Side-chain changes in a minibinder against a YodL-like protein

The binder covers a mixed surface on a YodL-like protein from Eubacteriales. Tyrosine, methionine, phenylalanine and leucine side chains from the target's loops, strands and helices lie alongside aspartates, an asparagine and exposed backbone groups. All structures here are computed, and every statement about binding is a prediction drawn from a modeled interface, not a measurement.

Target sequence: MQRIFIDNHDRILYYSNPAGYIAGKEAVVDTMFQTQELERFLQKQSLSIRWEDGVYDRLLLGQRGGRFDPEAPPLKSCRVWQLTRDSPINMRFIPYEALLERFGQPDRKHYETVYDGLVGTNDPEEIYTLFRDPVPGYDGRPIGISDVLELYDADGSEFYYCDRVGFRQIEFAPQQKMDMGL

Starting binder sequence: RKFTAEEEAKFDSFEQRLEFLHERLKAAKNSGKNNGSEIKEILKELREAIKEFLKFLREIEKKQ

In silico complex, binder last:
């Protein structure tokens, strides 16, 4: 039974609690978790230790660096959508502008969910980075161009098309066309 | 052996309390509303629970 380990997202887990994270050759760890056991573990990993207050709170809210802000918006759930085997072959791995020119707006009927869960951040760039590596519960191709990230809660969803550079917010779920009344 | 029956029961109690609080936090985060005050309260309870758990672990370690 492994009580202390570093997960696939560079988080330091201490008895199933997110105690800290890895930043380069440093372990940034919440001062609350300062124990001999954790210190010995991190030294065996050849990591220097930086003790900071508020790290636990930030990790639980999906914030790594910076000041803890309990008034920040709550974390949303994340779905990853990928084109199905039945989708047109030439839809894959194209930039958003090429998709629009050749096929129109991204259409949910061509997609399936390959992940649905909490990822510890609302930032699409951080989410994309996480899913470049294996993640438990992820049942798809490594994330890439043409994939769609969904960030959702009880009030609704935001969808982001993974473009060649960055992300494009798209409507994806609704059938509603834009009102031509401008 | 390593833990007495009483110590194992305390360990399980701490784990159950932490699991309960984590589920409350997950539910609050998934509500989709700006509920920073509820999340702040849950985080405070989690910190208190963790501090008690770590104190318990240190007490067991001292008996080594």
């Amino acid at each position: 039974m492994q009580r202390i380990f570093i997960d696939n997202h560079d988080r330091i887990l201490y008895y199933s609690n997110p105690a800290g994270y890895i930043a380069g050759k440093e372990a940034v760890v919440d001062t609350m978790f300062q124990t001999q056991e954790l210190e010995r573990f991190l030294q065996k990993q050849s990591l220097s230790i930086r003790w900071e207050d508020g790290v636990y709170d930030r990790l639980l809210l999906g914030q790594r660096g910076g000041r803890f802000d309990p008034e920040a918006p709550p974390l949303k759930s994340c779905r990853v959508w990928q084109l199905t085997r039945d989708s047109p072959i030439n839809m894959r791995f194209i930039p958003y502008e090429a998709l629009l020119e050749r096929f129109g707006q991204p259409d949910r009927k061509h997609y399936e969910t390959v992940y649905d869960g909490l990822v510890g951040t609302n930032d699409p760039e951080e989410i994309y980075t996480l899913f470049r590596d294996p993640v438990p519960g992820y049942d798809g191709r490594p994330i890439g161009i043409s994939d769609v990230l969904e960030l959702y809660d009880a009030d609704g969803s935001e969808f982001y098309y993974c473009d060649r550079v960055g992300f494009r917010q798209i409507e994806f779920a609704p059938q509603q066309k834009m009102d031509m009344g401008l | 052996r390593k833990f007495t029956a009483e110590e194992e029961a305390k360990f399980d109690s701490f784990e159950q309390r932490l699991e309960f609080l984590h589920e409350r936090l997950k539910a609050a985060k998934n509500s989709g509303k700006n509920n920073g005050s509820e999340i702040k309260e849950i985080l405070k309870e989690l910190r208190e629970a963790i501090k008690e758990f770590l104190k318990f672990l240190r007490e067991i370690e001292k008996k080594q």

The 64-residue binder has two helices. Along the second, L43 rests against target L60, L61 and F68, L46 against target Y56, and I50 against target N17, M32, F33 and Y56. Binder F53, L54 and L57 together cover target Y14, Y15, M32 and F33, while binder R47 forms salt bridges with target D30 and D57. The first helix sets F11 on target Y15 and L25 on target L60. This design is the initial running best, and every change named is in the binder.

Following A28Q, the complex with the target is predicted to be about equally stable. Neither alanine nor glutamine at this first-helix position holds a contact with the target. Elsewhere, binder K29 and I39 gain contacts with target P74 and L61, respectively, and binder R58 loses its hydrogen bond to the backbone of target Q34. The change is not kept.

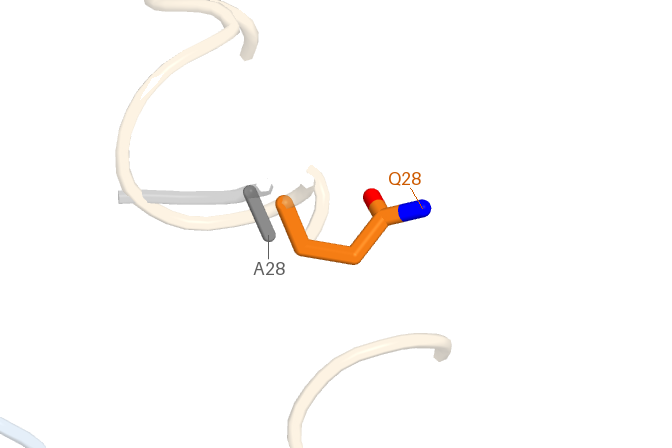
Close-up of A28Q, with the old side chain in gray and the new one in orange; target residues, blue in these views, are here too distant to be drawn. Here and below, any dashes link polar atoms that lie close in one sampled model; the text counts only contacts that most of the models share.

The predicted effect of K29M+L54A on binding is negative. In the running best, K29 on the first helix hydrogen-bonds to the backbone of target L60, and L54 lies against target Y14, M32 and F33. The candidate cannot be placed reliably on the target. Alanine probably leaves that nonpolar patch poorly covered, but this pair does not separate the lost packing from the lost hydrogen bond. Both changes are dropped.

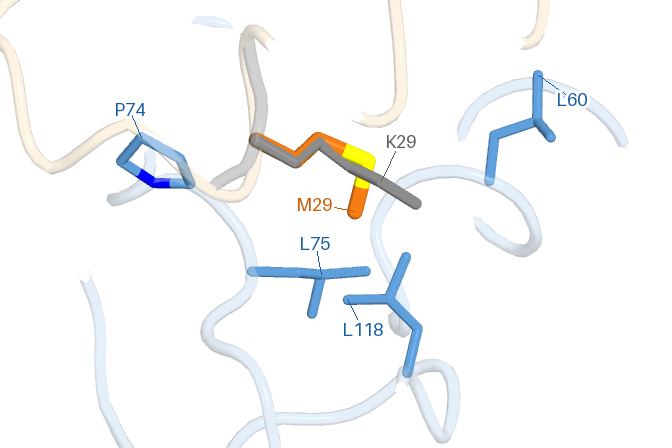
K29M, laid onto the earlier design's pose, with target L60, P74, L75 and L118.

E15V, applied to this binder, yields a candidate expected to bind much as the running best does. Position 15, in the first helix, makes no lasting contact with the target as either glutamate or valine, so the added nonpolar surface appears to find no partner. The starting design stays in place.

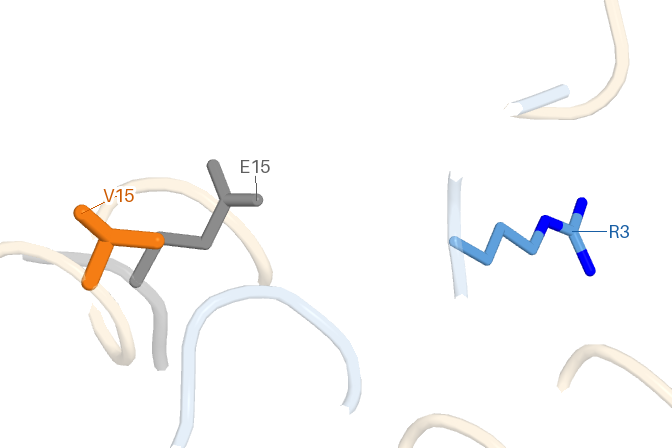
E15V, shown with target R3.

The modeled affinity conferred by L18I+I50K trails that of the running best. Binder L18, in the first helix, only grazes target N17, whereas I50 sits among target N17, M32, F33 and Y56. No dependable pose emerges for the candidate. A likely cause is the cost of stripping water from a charged lysine in a largely nonpolar site, although L18I may contribute. Neither change is retained.

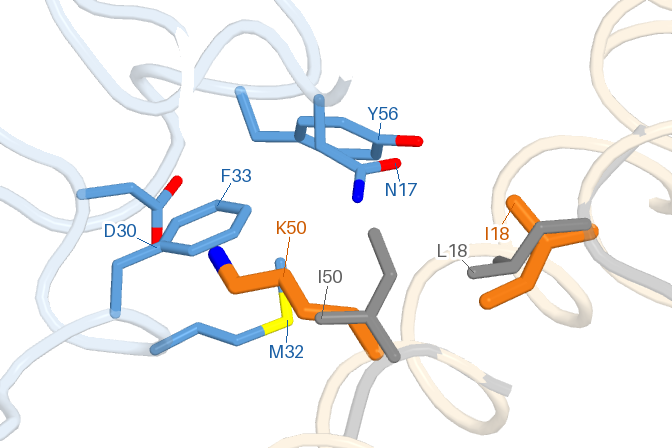
L18I+I50K, laid onto the earlier design's pose, with target N17, D30, M32, F33 and Y56.

S31E+G36E makes essentially no difference to predicted binding. Position 31, late in the first helix, stays clear of the target. Early in the second helix, G36 lightly touches target P70, and its replacement lightly touches target E71. Binder K40 gains a salt bridge with target E71, while binder R58 loses its bond to target Q34. These peripheral effects may be small or may cancel, and the pair is set aside.

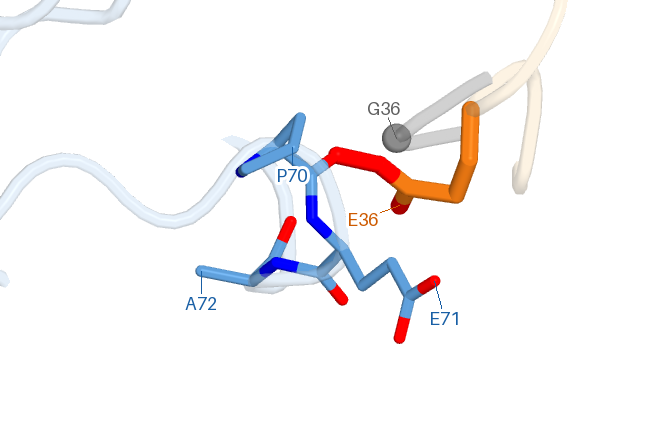
G36E, shown with target P70, E71 and A72.

The binder with N35Q+R58K is expected to bind the target about as avidly as the running best. Position 35, in the loop between the helices, has no stable contact before or after. At position 58, in the second helix, the shorter lysine does not keep arginine's hydrogen bond to the backbone of target Q34, and the binder shifts on the target. That bond therefore seems dispensable. The running best is unchanged.

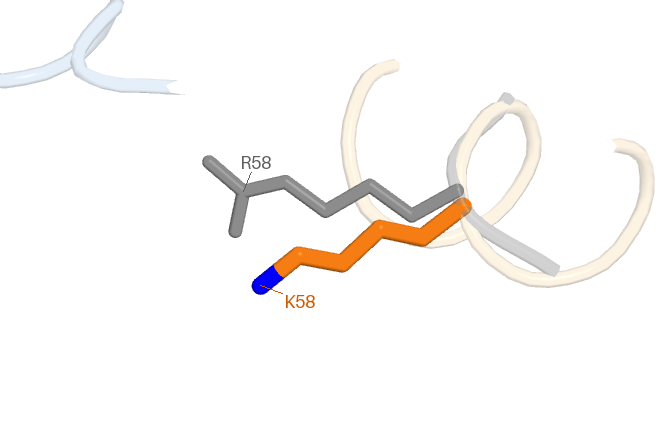
R58K, with the old binder laid onto the new pose and no target residue near enough to draw.

Following L46R, the modeled complex is less stable. The leucine lies against the ring of target Y56, and with arginine in its place the binder's position becomes uncertain. A long, charged side chain probably suits this nonpolar contact poorly, since its guanidinium group needs water or polar partners. Leucine stays.

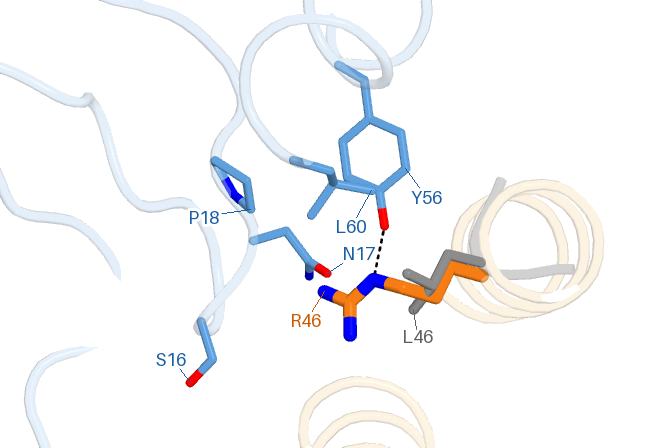
L46R, shown with target S16, N17, P18, Y56 and L60.

The computed effect of R1L on binding is positive. The N-terminal arginine has no persistent contact, whereas leucine lies against target E37 and makes a backbone hydrogen bond to it. The whole binder also moves: its L46 trades target Y56 for L60, its R58 gains a hydrogen bond to the backbone of target M32, and its E61 meets target T35. Binder R47 loses the salt bridge with target D30. The gain may come from the anchored terminus, the adjusted pose or both. This candidate becomes the running best.

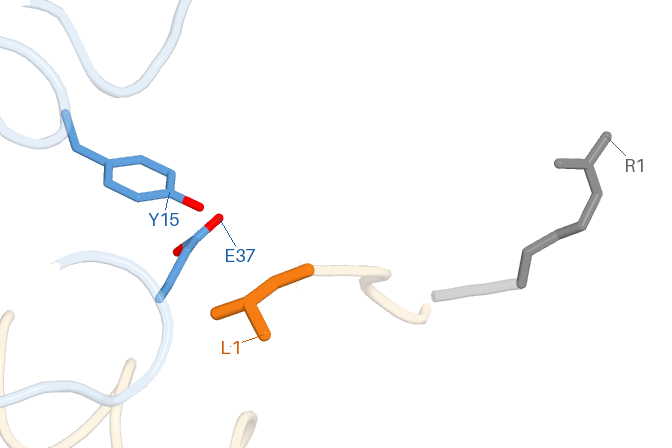
R1L, with the old binder laid onto the new pose, beside target Y15 and E37.

K29M, applied to this new binder, yields predicted binding roughly equivalent to that of the running best. Methionine gives up lysine's hydrogen bond to the backbone of target L60 and leans on target L61 instead. The pose moves, binder L1 loses its hydrogen bond to target E37, and binder E61 loses contacts with target T35 and Q36. The change is not kept, but its neutrality points to L54A as the likelier cause of the earlier K29M+L54A loss, albeit in a slightly different binder.

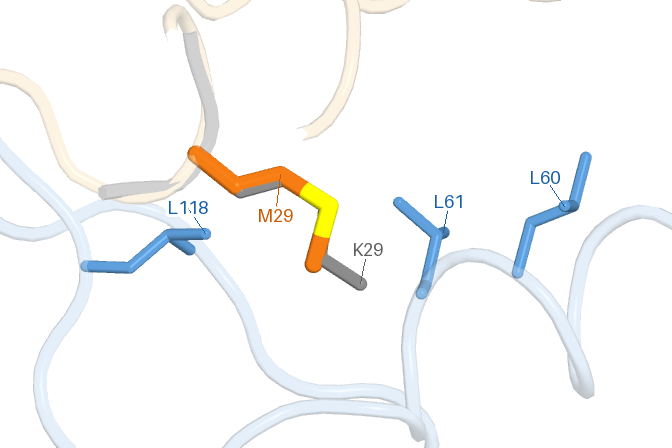
K29M, with the old binder laid onto the new pose, beside target L60, L61 and L118.

The predicted affinity conferred by H22K+I50M exceeds that of the running best. In the first helix, H22 only skims target N17, Y56 and L60, while lysine reaches out to hydrogen-bond with target N17 and the backbone of target S16. M50 keeps the same target neighbors as isoleucine, N17, M32, F33 and Y56, and its flexible, unbranched chain may fit them more closely. The salt bridge between binder R47 and target D30 also returns. Neither change can be credited alone, and both are carried forward.

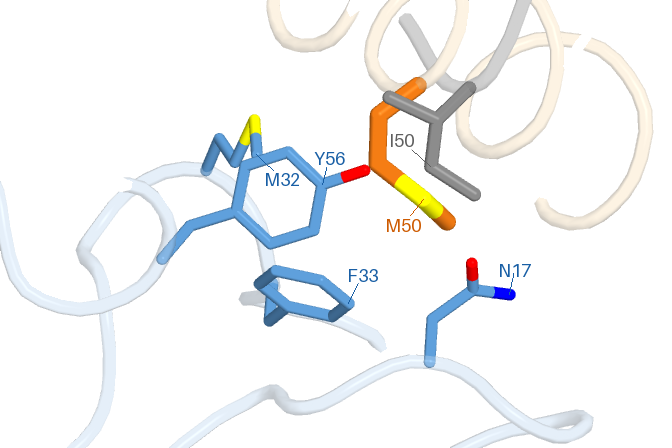
I50M, shown with target N17, M32, F33 and Y56.

L46V leaves modeled binding about the same. Leucine touches target L60 in the current pose, and valine touches both L60 and Y56 of the target. Taken with L46R, this suggests that the position accepts a smaller nonpolar side chain more readily than a long, charged one. The running best keeps leucine.

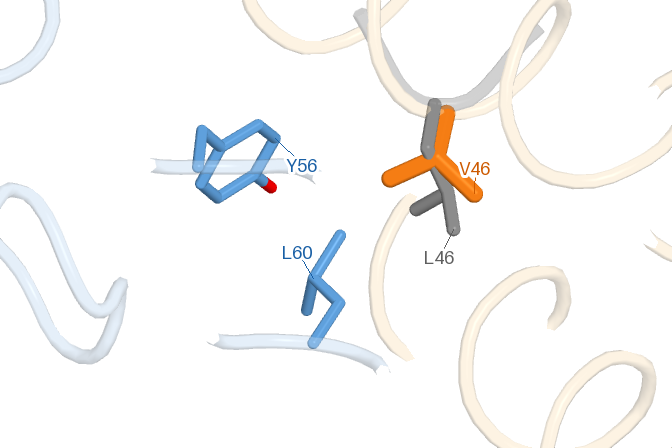
L46V, shown with target Y56 and L60.

The binder with L54I is expected to bind the target more avidly than the running best. Isoleucine stays against target M32 and F33 but no longer reaches target Y14, and binder R58 loses its hydrogen bond to the backbone of target M32. These losses do not explain the improvement. Branching closer to the backbone may simply fit this patch better at the same side-chain volume. L54I joins the running best.

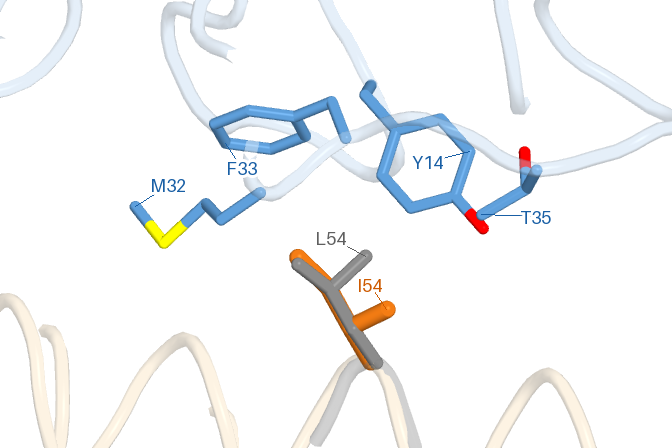
L54I, shown with target Y14, M32, F33 and T35.

Following K22L+R58E, the computed stability of the complex is about equal to that of the running best. Leucine cannot make lysine's hydrogen bonds to target S16 and N17, and only brushes target L60. Glutamate rests on target T35 in place of arginine's bond to target Q34, and binder E61 loses a hydrogen bond to the backbone of target E37. Unless the two changes offset each other, these polar contacts add little, which hints that I50M mattered more than H22K in the earlier gain. The pair is not adopted.

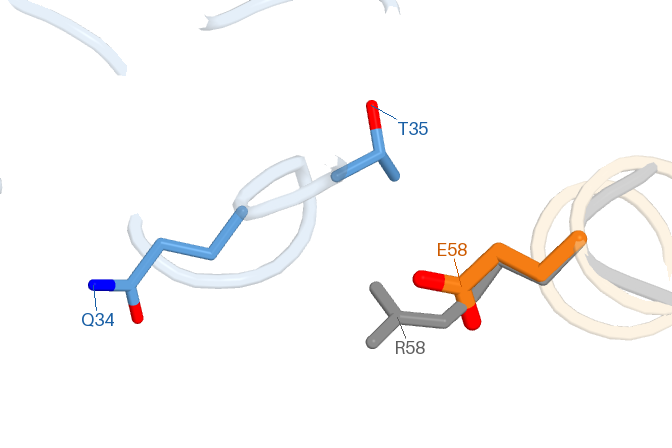
R58E, with the old binder laid onto the new pose, beside target Q34 and T35.

The predicted effect of K29M+M50K on binding is strongly negative. Binder K29 by now makes only glancing contact with target L61, while M50 is seated among target N17, M32, F33 and Y56. The candidate has no trustworthy pose from which to read new contacts. Because K29M alone was about neutral earlier, and both candidates with lysine at position 50 lose ground, a charge in that site is the probable cause. Both changes are discarded.

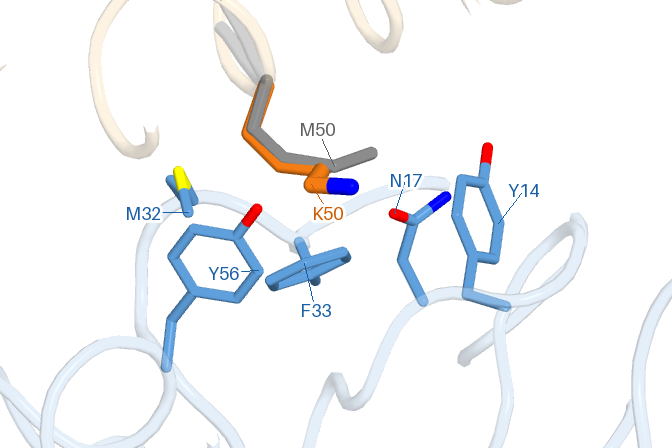
M50K, laid onto the earlier design's pose, with target Y14, N17, M32, F33 and Y56.

A49V, applied to the running best, yields a binder of roughly equivalent predicted affinity. Although it adjoins binder M50, position 49 has no sustained contact with the target as alanine or valine. Successive helix residues point about 100 degrees apart, so the extra bulk probably misses the interface. Alanine is retained.

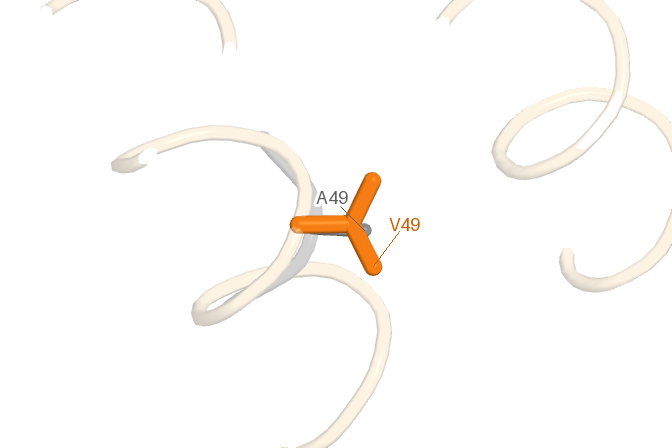
A49V, with no target residue near enough to draw.

The best design overall carries R1L+H22K+I50M+L54I. It is predicted to bind far better than the starting design, and its interface is modeled with confidence.

Final binder sequence: LKFTAEEEAKFDSFEQRLEFLKERLKAAKNSGKNNGSEIKEILKELREAMKEFIKFLREIEKKQ

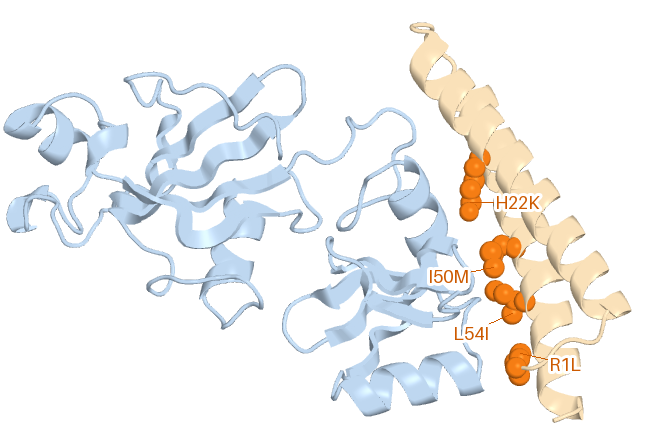
The whole final complex, with the target in pale blue, the binder in pale orange and the side chains that differ from the start as orange spheres.

The predictions favor a binder that lays a nonpolar helical face across this target. At its center, they prefer methionine at position 50, against target N17, M32, F33 and Y56, although that residue arrived together with K22. They also prefer isoleucine to leucine at position 54, against target M32 and F33, and accept leucine or valine at position 46, near target L60. Binder L25 and L43 extend the face over target L60, and binder F11, F53 and L57 cover target Y15. Binder R47 pairs with target D30 and D57 and, with binder K51, flanks target M32. These surrounding positions were never varied, so their value is inferred from the structures alone.

At the edges, the predictions favor leucine over arginine at position 1, where in the final design it lies against target E37 and makes a backbone hydrogen bond to target R3. Binder K22, R58 and E61 supply hydrogen bonds that appear replaceable, and the changes tried at positions 15, 28, 31, 35, 36 and 49, which scarcely meet the target, bring no predicted gain. The predictions disfavor arginine at position 46 and, judging from paired changes, lysine at position 50 and a side chain as small as alanine at position 54.